Side-chain replacements in a minibinder directed at KdsC

An exposed β-strand offers hydrogen bonds to almost any backbone that can lie alongside it, so a binder must achieve recognition through the surrounding side chains. On the 3-deoxy-D-manno-octulosonate 8-phosphate phosphatase KdsC from Bacteroidota, the site examined here mixes aromatic rings with charges of both signs, spread over strands, loops and an adjacent helix. All structures and binding outcomes described below were computed, not measured.

Target sequence: MSLDYSPVKLVLSDVDGVLTDGGLYFTESGDQFKKFHVHDGMGFLLLKKAGIKTGIITSENLELVRLRAQRIQPDHLYMGVGFEEKLHTALAIARQEGISLDEVAYIGDDVNCIALLEKVGFPTCPADAVDAVKNIPGIFQTTRKGGEGAFRELADKILSF

Starting minibinder, 63 residues: MKDFDYELSFVRDGKEKLVPIVKETKDKDGNTLLHVKIYDAYDPSEANDENAEEVVVEKVDSQ

Predicted structure:
Amino acid sequence: MSLDYSPVKLVLSDVDGVLTDGGLYFTESGDQFKKFHVHDGMGFLLLKKAGIKTGIITSENLELVRLRAQRIQPDHLYMGVGFEEKLHTALAIARQEGISLDEVAYIGDDVNCIALLEKVGFPTCPADAVDAVKNIPGIFQTTRKGGEGAFRELADKILSF
Amino acid sequence: MKDFDYELSFVRDGKEKLVPIVKETKDKDGNTLLHVKIYDAYDPSEANDENAEEVVVEKVDSQ
Repeated sequence: MSLDYSPVKLVLSDVDGVLTDGGLYFTESGDQFKKFHVHDGMGFLLLKKAGIKTGIITSENLELVRLRAQRIQPDHLYMGVGFEEKLHTALAIARQEGISLDEVAYIGDDVNCIALLEKVGFPTCPADAVDAVKNIPGIFQTTRKGGEGAFRELADKILSF
Repeated sequence: MKDFDYELSFVRDGKEKLVPIVKETKDKDGNTLLHVKIYDAYDPSEANDENAEEVVVEKVDSQ
């Protein structure tokens, strides 16, 4: 993995286990919540101000995720992405942006992320990603956990040039 | 409105609701409990304290 992040033109992120802690949050009556970190939202804004595109790729297809993404305003949003379809989705985004995956940073935490993590120029995972992801050669492991600012840590690393 | 670095996302009847965290506690087993208010609107200027629901949101250990 390169320590020079200046080639990054696109940052892609999962939702569960990256922007959230992957936790299931419920009331006794069965209402469902997700908990997000405010620093991650600012991370998206900072990347946008620097001219770096952002995208969210998630297997979730929940309305609350869609509405949260509307406030985050990523340049690309793909929901309901199938078990092994993250790589194909990222290739479609890169084609739209006229870039290669070598210019993409991606942060993911679970085994359905591995095909994409192995192909991007800047693979990343949060501190509490599964071992199979952490063991990818050259991956940058953030010091923050998913839902605790891991995405923001990546954003800060990209922008500190 | 908030003393935490977190935001809860919650949808009821197809609309996002304002859900500030009032406090965080632990139960006897160490599980995190979020004490929240659920307002009838998302925009703070339209939220009505008199109709706010006070509920406890439990983090369930994962899948």

In the starting model, the binder's first strand paired with the backbone of target Lys34 and Phe36, and its fourth strand with that of target Leu24 and Phe26. Each candidate was made from the best design so far, termed the parent, and compared with it.

1. In the Y6F+L8M+V57S candidate, the predicted interaction with the target was greatly weakened. In the parent, Tyr6 hydrogen-bonded to target Glu148, Leu8 lay against target Phe33 and Lys35, and Val57 met target Tyr25, Phe26 and Phe33. The candidate could not be placed reliably. Removing the tyrosine hydroxyl or setting a small polar serine among aromatic rings may have been responsible, but the effects were not separable.

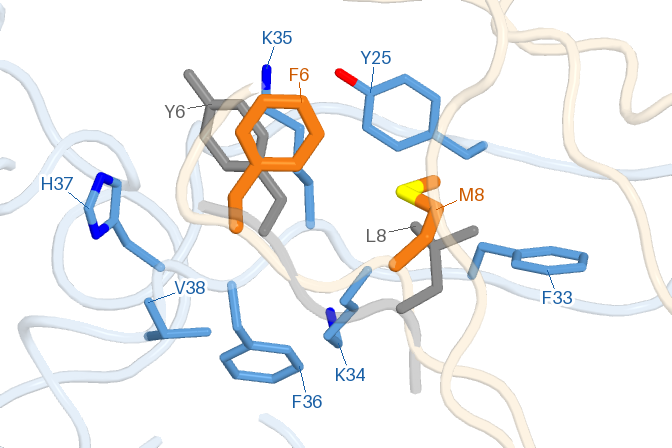
Y6F+L8M near target Phe33, Lys35 and His37, with old side chains in gray, new ones in orange and target residues in blue. Only one of the repeated predictions is pictured each time, with dashes for its possible hydrogen bonds; a bond that most other predictions lack is treated as absent in the text.

2. In silico, the affinity of E7D+V19K+V55P declined sharply relative to the parent. Binder Glu7 had formed a salt bridge with target Arg68, while binder Val19 and Val55 touched target Phe33 and Thr27, respectively. No dependable complex emerged. Aspartate may be too short for the bridge, lysine brings charge to a nonpolar contact, and proline tends to disrupt strands.

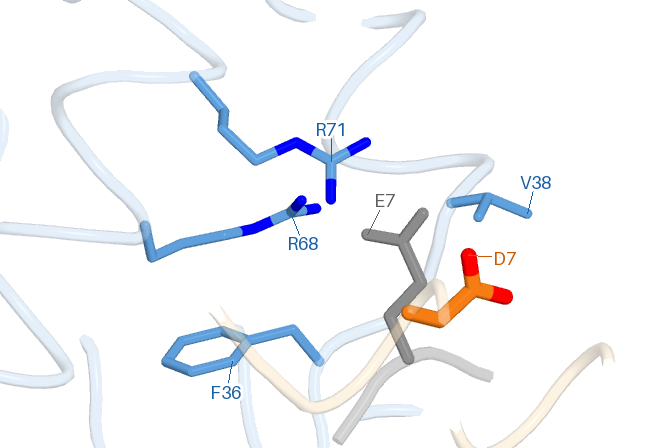
E7D with target Phe36, Val38, Arg68 and Arg71.

3. Judged against the parent, Y6S+L8W+F10Q conferred much diminished predicted binding. Binder Tyr6, Leu8 and Phe10 had together covered target Asp31, Phe33, Lys35, His37 and Glu148. The new binding mode was uncertain, so lost aromatic surface and crowding by tryptophan were only possible explanations.

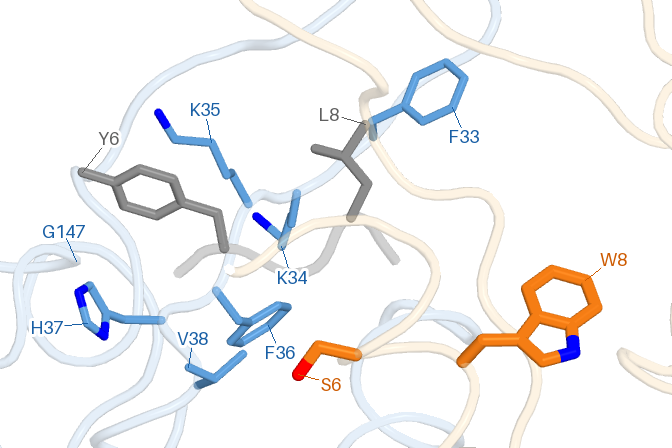
Y6S+L8W, laid onto the parent's pose, beside target Phe33, Lys35 and His37.

4. Modeling suggested that, upon F10Q+K59I+V60Y, the binder lost much of its affinity. In the parent, Phe10 rested against target Asp31 and Phe33, Lys59 formed a salt bridge with target Asp21, and Val60 contacted target Phe26. Isoleucine cannot form that bridge and glutamine lacks a ring, but without a trustworthy structure no single cause could be assigned.

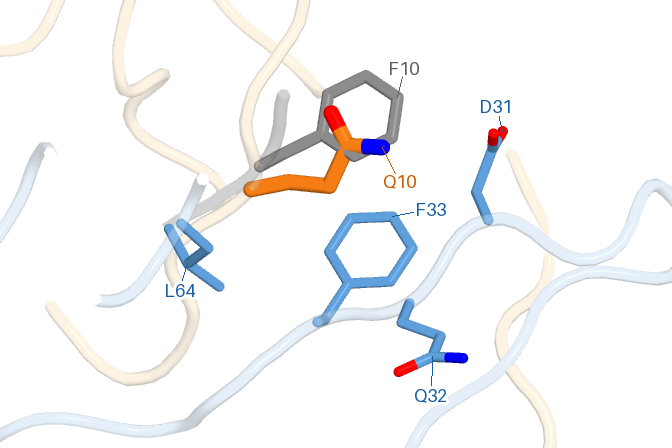
F10Q with target Asp31, Gln32 and Phe33.

5. Once E58K+V60H was introduced, the design became a tighter binder in the model and was adopted as the parent. Binder positions 58 and 60 kept their backbone hydrogen bonds to target Phe26 and Leu24, respectively. Whereas the side chain of binder Val60 had met only target Phe26, the histidine also lay against target Leu24. Elsewhere, binder Tyr42 lost contact with target Arg71. The ring's broader coverage may explain the gain, although neither replacement was tested alone.

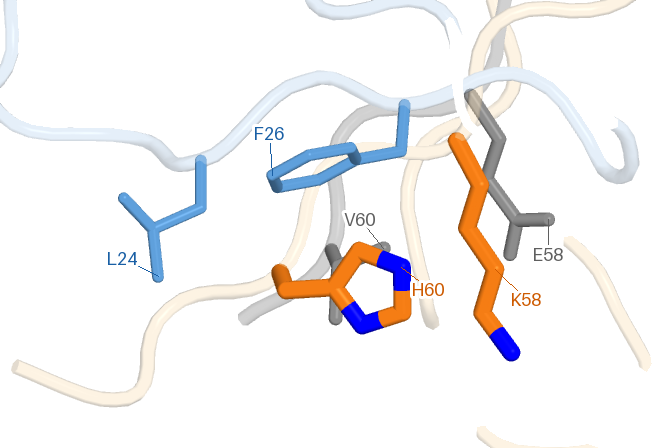
E58K+V60H with target Leu24 and Phe26.

6. In the L8F+E16W+Q63R candidate, the computed interaction was severely weakened. In the new parent, Glu16 touched target Leu64 and formed salt bridges with target Arg68 and Arg71, whereas Gln63 only grazed target Gly22 and Leu24. No reliable arrangement was found. Tryptophan would forfeit the charge pairing, and phenylalanine might fit less well than binder Leu8 against target Phe33 and Lys35.

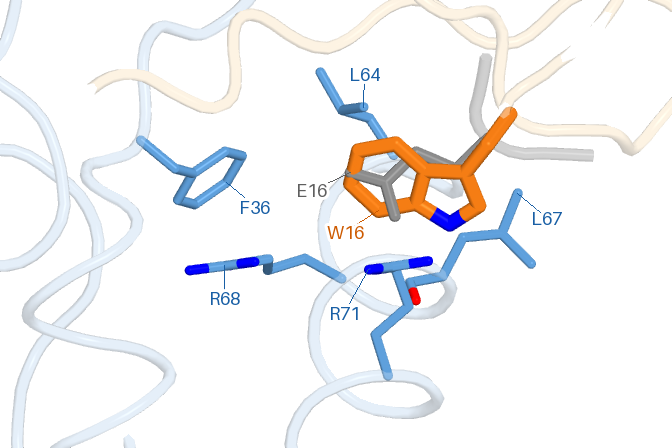
E16W with target Leu64, Leu67, Arg68 and Arg71.

7. In silico, the affinity of S9T improved over the parent, and the replacement was carried forward. Binder Thr9 kept the serine's backbone hydrogen bond to target Lys34 and added packing against target Phe36 and Leu64. Threonine favors strands, and its extra methyl group plausibly filled space between the target's strand and helix. Binder Phe10, Ile38 and Tyr42 also regained contacts with target Asp31, Phe33 and Arg71, respectively, while binder Glu16 parted from target Arg68 and binder Leu18 from target Arg71.

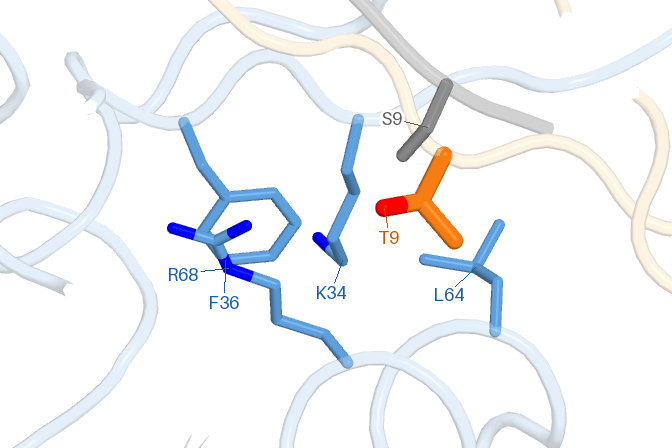
S9T with target Lys34, Phe36, Leu64 and Arg68.

8. Compared with the parent, L8F+V11I+E16G gave far poorer predicted binding. Binder Val11 had rested against target Glu63, Leu64 and Leu67, and binder Glu16 had still paired with target Arg71. The candidate's placement was unresolved. Like candidate 6, it both enlarged binder Leu8 and removed the acid at position 16, so either change could underlie the two losses.

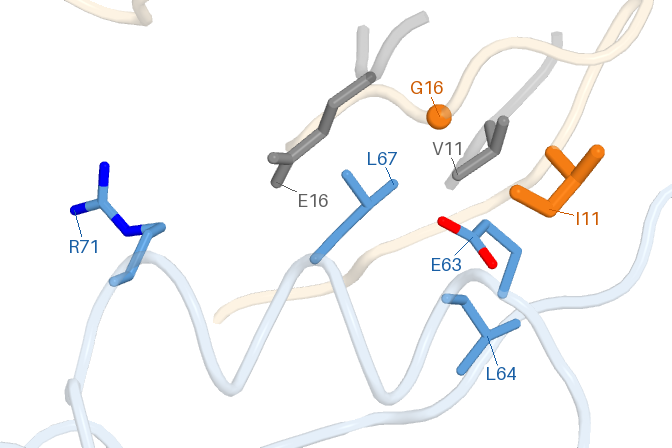
V11I+E16G with target Glu63, Leu64, Leu67 and Arg71.

9. Modeling suggested that, upon L18Y, the binder retained about the same affinity. Neither leucine nor tyrosine at this loop position made persistent contact with the target, which probably explains the indifference. The parent was kept.

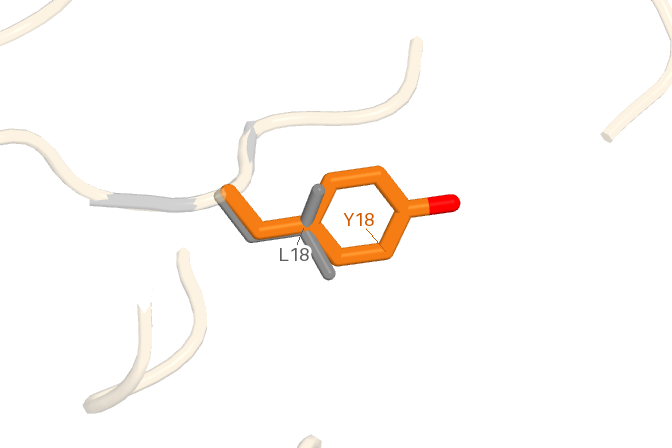
L18Y, with no target residue near enough to be drawn.

10. With V11M+K17L+Y42F introduced, the design was predicted to bind more tightly and became the parent. Binder Met11 touched target Glu63 and Leu67 but lacked the valine's contact with Leu64. Binder Phe42 stayed against target Arg71 without the tyrosine's hydrogen bond, and position 17 had no lasting target contact before or after. New packing arose between binder Thr9 and target Arg68, and between binder Glu16 and target Leu67. The binder may have settled better against the helix, but the contacts did not single out a cause.

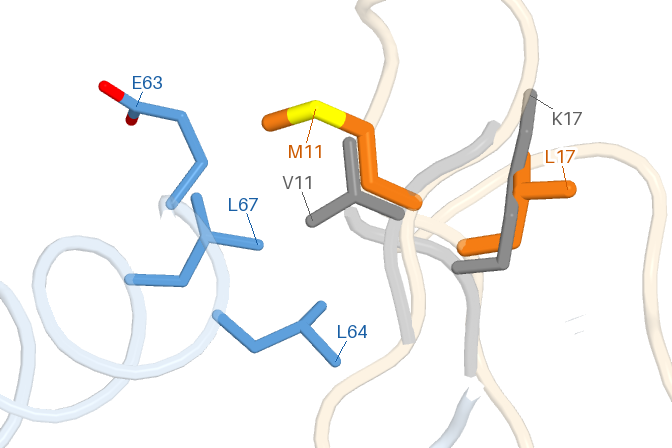
V11M+K17L with target Glu63, Leu64 and Leu67.

11. In the F4E+S62I candidate, the modeled interaction was much weakened. Binder Ser62 had hydrogen-bonded to the backbone of target Gly22, whereas isoleucine leaned on target Leu24 instead. Binder position 4 made no stable contact in either form. Farther away, binder Tyr6 lost its hydrogen bond and packing with target Glu148, and binder Thr9 lost its contact with target Phe36. The new nonpolar contact apparently did not compensate.

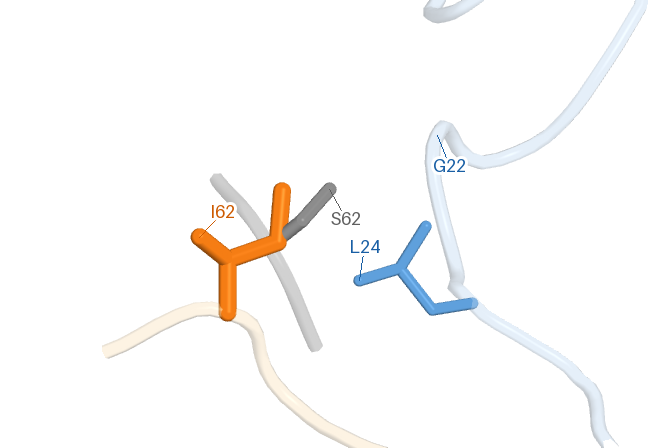
S62I with target Gly22 and Leu24.

12. The computed affinity of Y6S+R12L fell far below that of the parent. Binder Tyr6 had lain against target Lys35 and His37 while bonding to Glu148, and binder Arg12 had formed a salt bridge with target Asp31. No credible complex was obtained. Serine is probably too short to stand in for tyrosine and leucine carries no charge, so both replacements may have contributed.

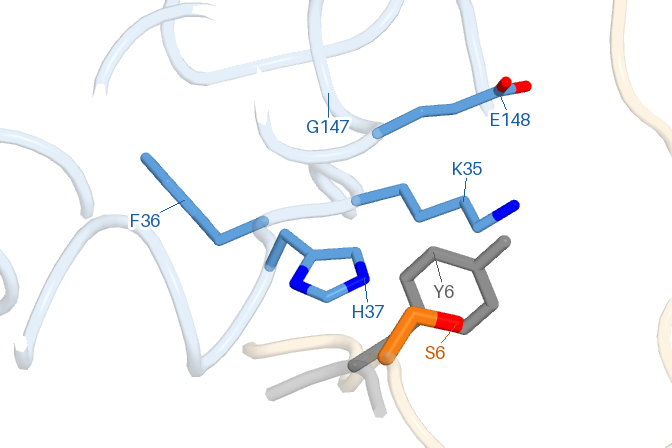
Y6S with target Lys35, His37 and Glu148.

13. Judged against the parent, S62I alone conferred greatly diminished predicted binding. The candidate could not be positioned with confidence, but isoleucine lacks the hydroxyl with which binder Ser62 could bond to the backbone of target Gly22. This target loop therefore seemed to prefer a small polar partner, and S62I could by itself account for the loss in candidate 11.

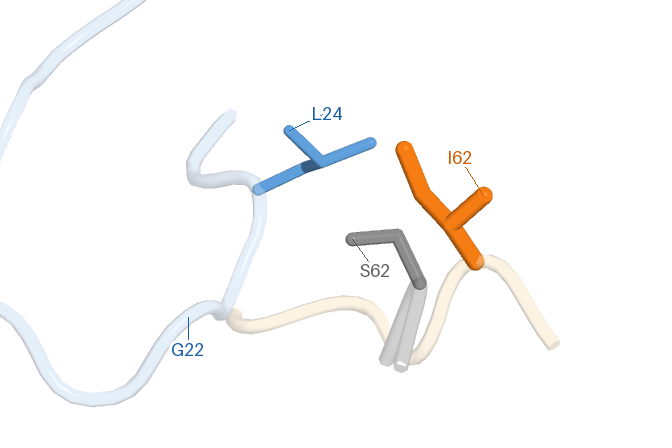
S62I, laid onto the parent's pose, beside target Gly22 and Leu24.

14. Modeling suggested that, upon N51D+V55K+S62I, the binder suffered a large loss of affinity. Binder Asn51 had made no consistent target contact, while binder Val55 had sat against target Thr27. The new geometry was uncertain, and because S62I was already damaging alone, little could be inferred about the other replacements.

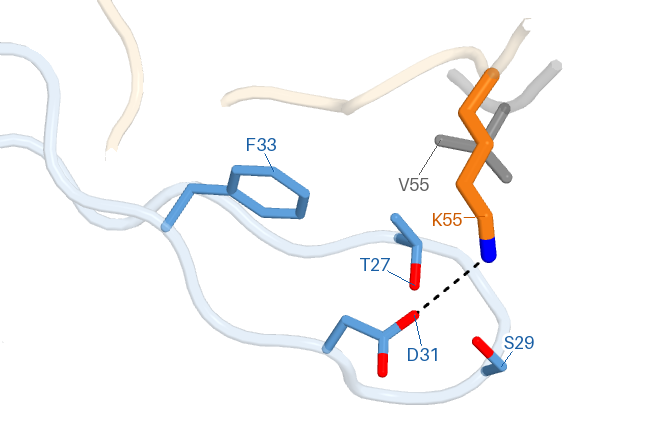
V55K with target Thr27, Ser29, Asp31 and Phe33.

15. Once F4E+V55K+S62I was introduced, the design became a far weaker binder in the model. Again no binding mode was established. Lysine may suit target Thr27 less well than the compact valine, but the missing bond between binder Ser62 and target Gly22 offered a sufficient possible explanation.

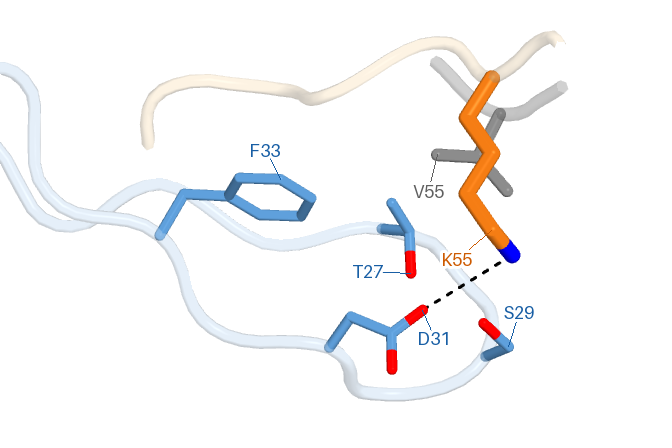
V55K beside target Thr27 and nearby Ser29, Asp31 and Phe33.

16. In the E7Y candidate, the predicted interaction was greatly weakened. Binder Glu7 had combined a backbone hydrogen bond to target Phe36 with packing against target Val38 and the salt bridge to target Arg68. Although no reliable structure resulted, lost charge or added bulk was the likely cause. Candidate 2, which carried the shorter aspartate among other replacements, was compatible with a need for both charge and reach.

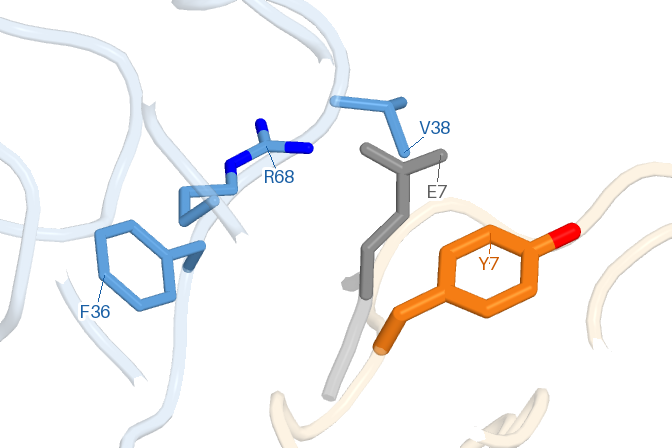
E7Y with target Phe36, Val38 and Arg68.

The best design overall was candidate 10, which carried S9T+V11M+K17L+Y42F+E58K+V60H relative to the start. It was predicted to bind far better than the starting design, and its interface was modeled with confidence.

Final sequence: MKDFDYELTFMRDGKELLVPIVKETKDKDGNTLLHVKIYDAFDPSEANDENAEEVVVKKHDSQ

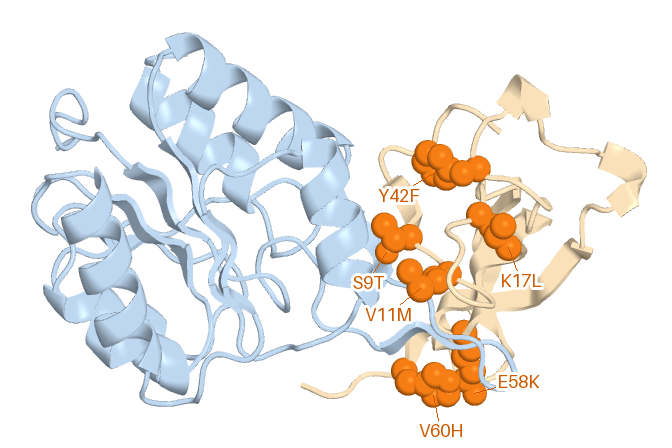
The final complex, with the target in pale blue, the binder in pale orange and side chains that differ from the start as orange spheres.

Taken together, the predictions favored a binder whose backbone pairs with both target strands, through positions 7 and 9 on one side and 58 and 60 on the other. Single replacements gave the clearest side-chain preferences: glutamate at 7 facing target Arg68, threonine at 9 against target Phe36 and Leu64, and a small hydrogen-bonding residue at 62 beside target Gly22. Tyrosine at 7 and isoleucine at 62 were strongly disfavored.

Less directly, the predictions favored binder Tyr6 reaching target Glu148, nonpolar residues at binder positions 8, 10 and 57 around target Phe33, and binder His60 over target Leu24 and Phe26. Binder Met11 and Phe42 were accommodated along the target's helix. Combinations that made the nonpolar core of the interface polar, enlarged binder Leu8 or put proline in a strand all fared poorly in the models, as did those removing the charges of binder Arg12, Glu16 or Lys59 opposite target Asp31, Arg71 and Asp21.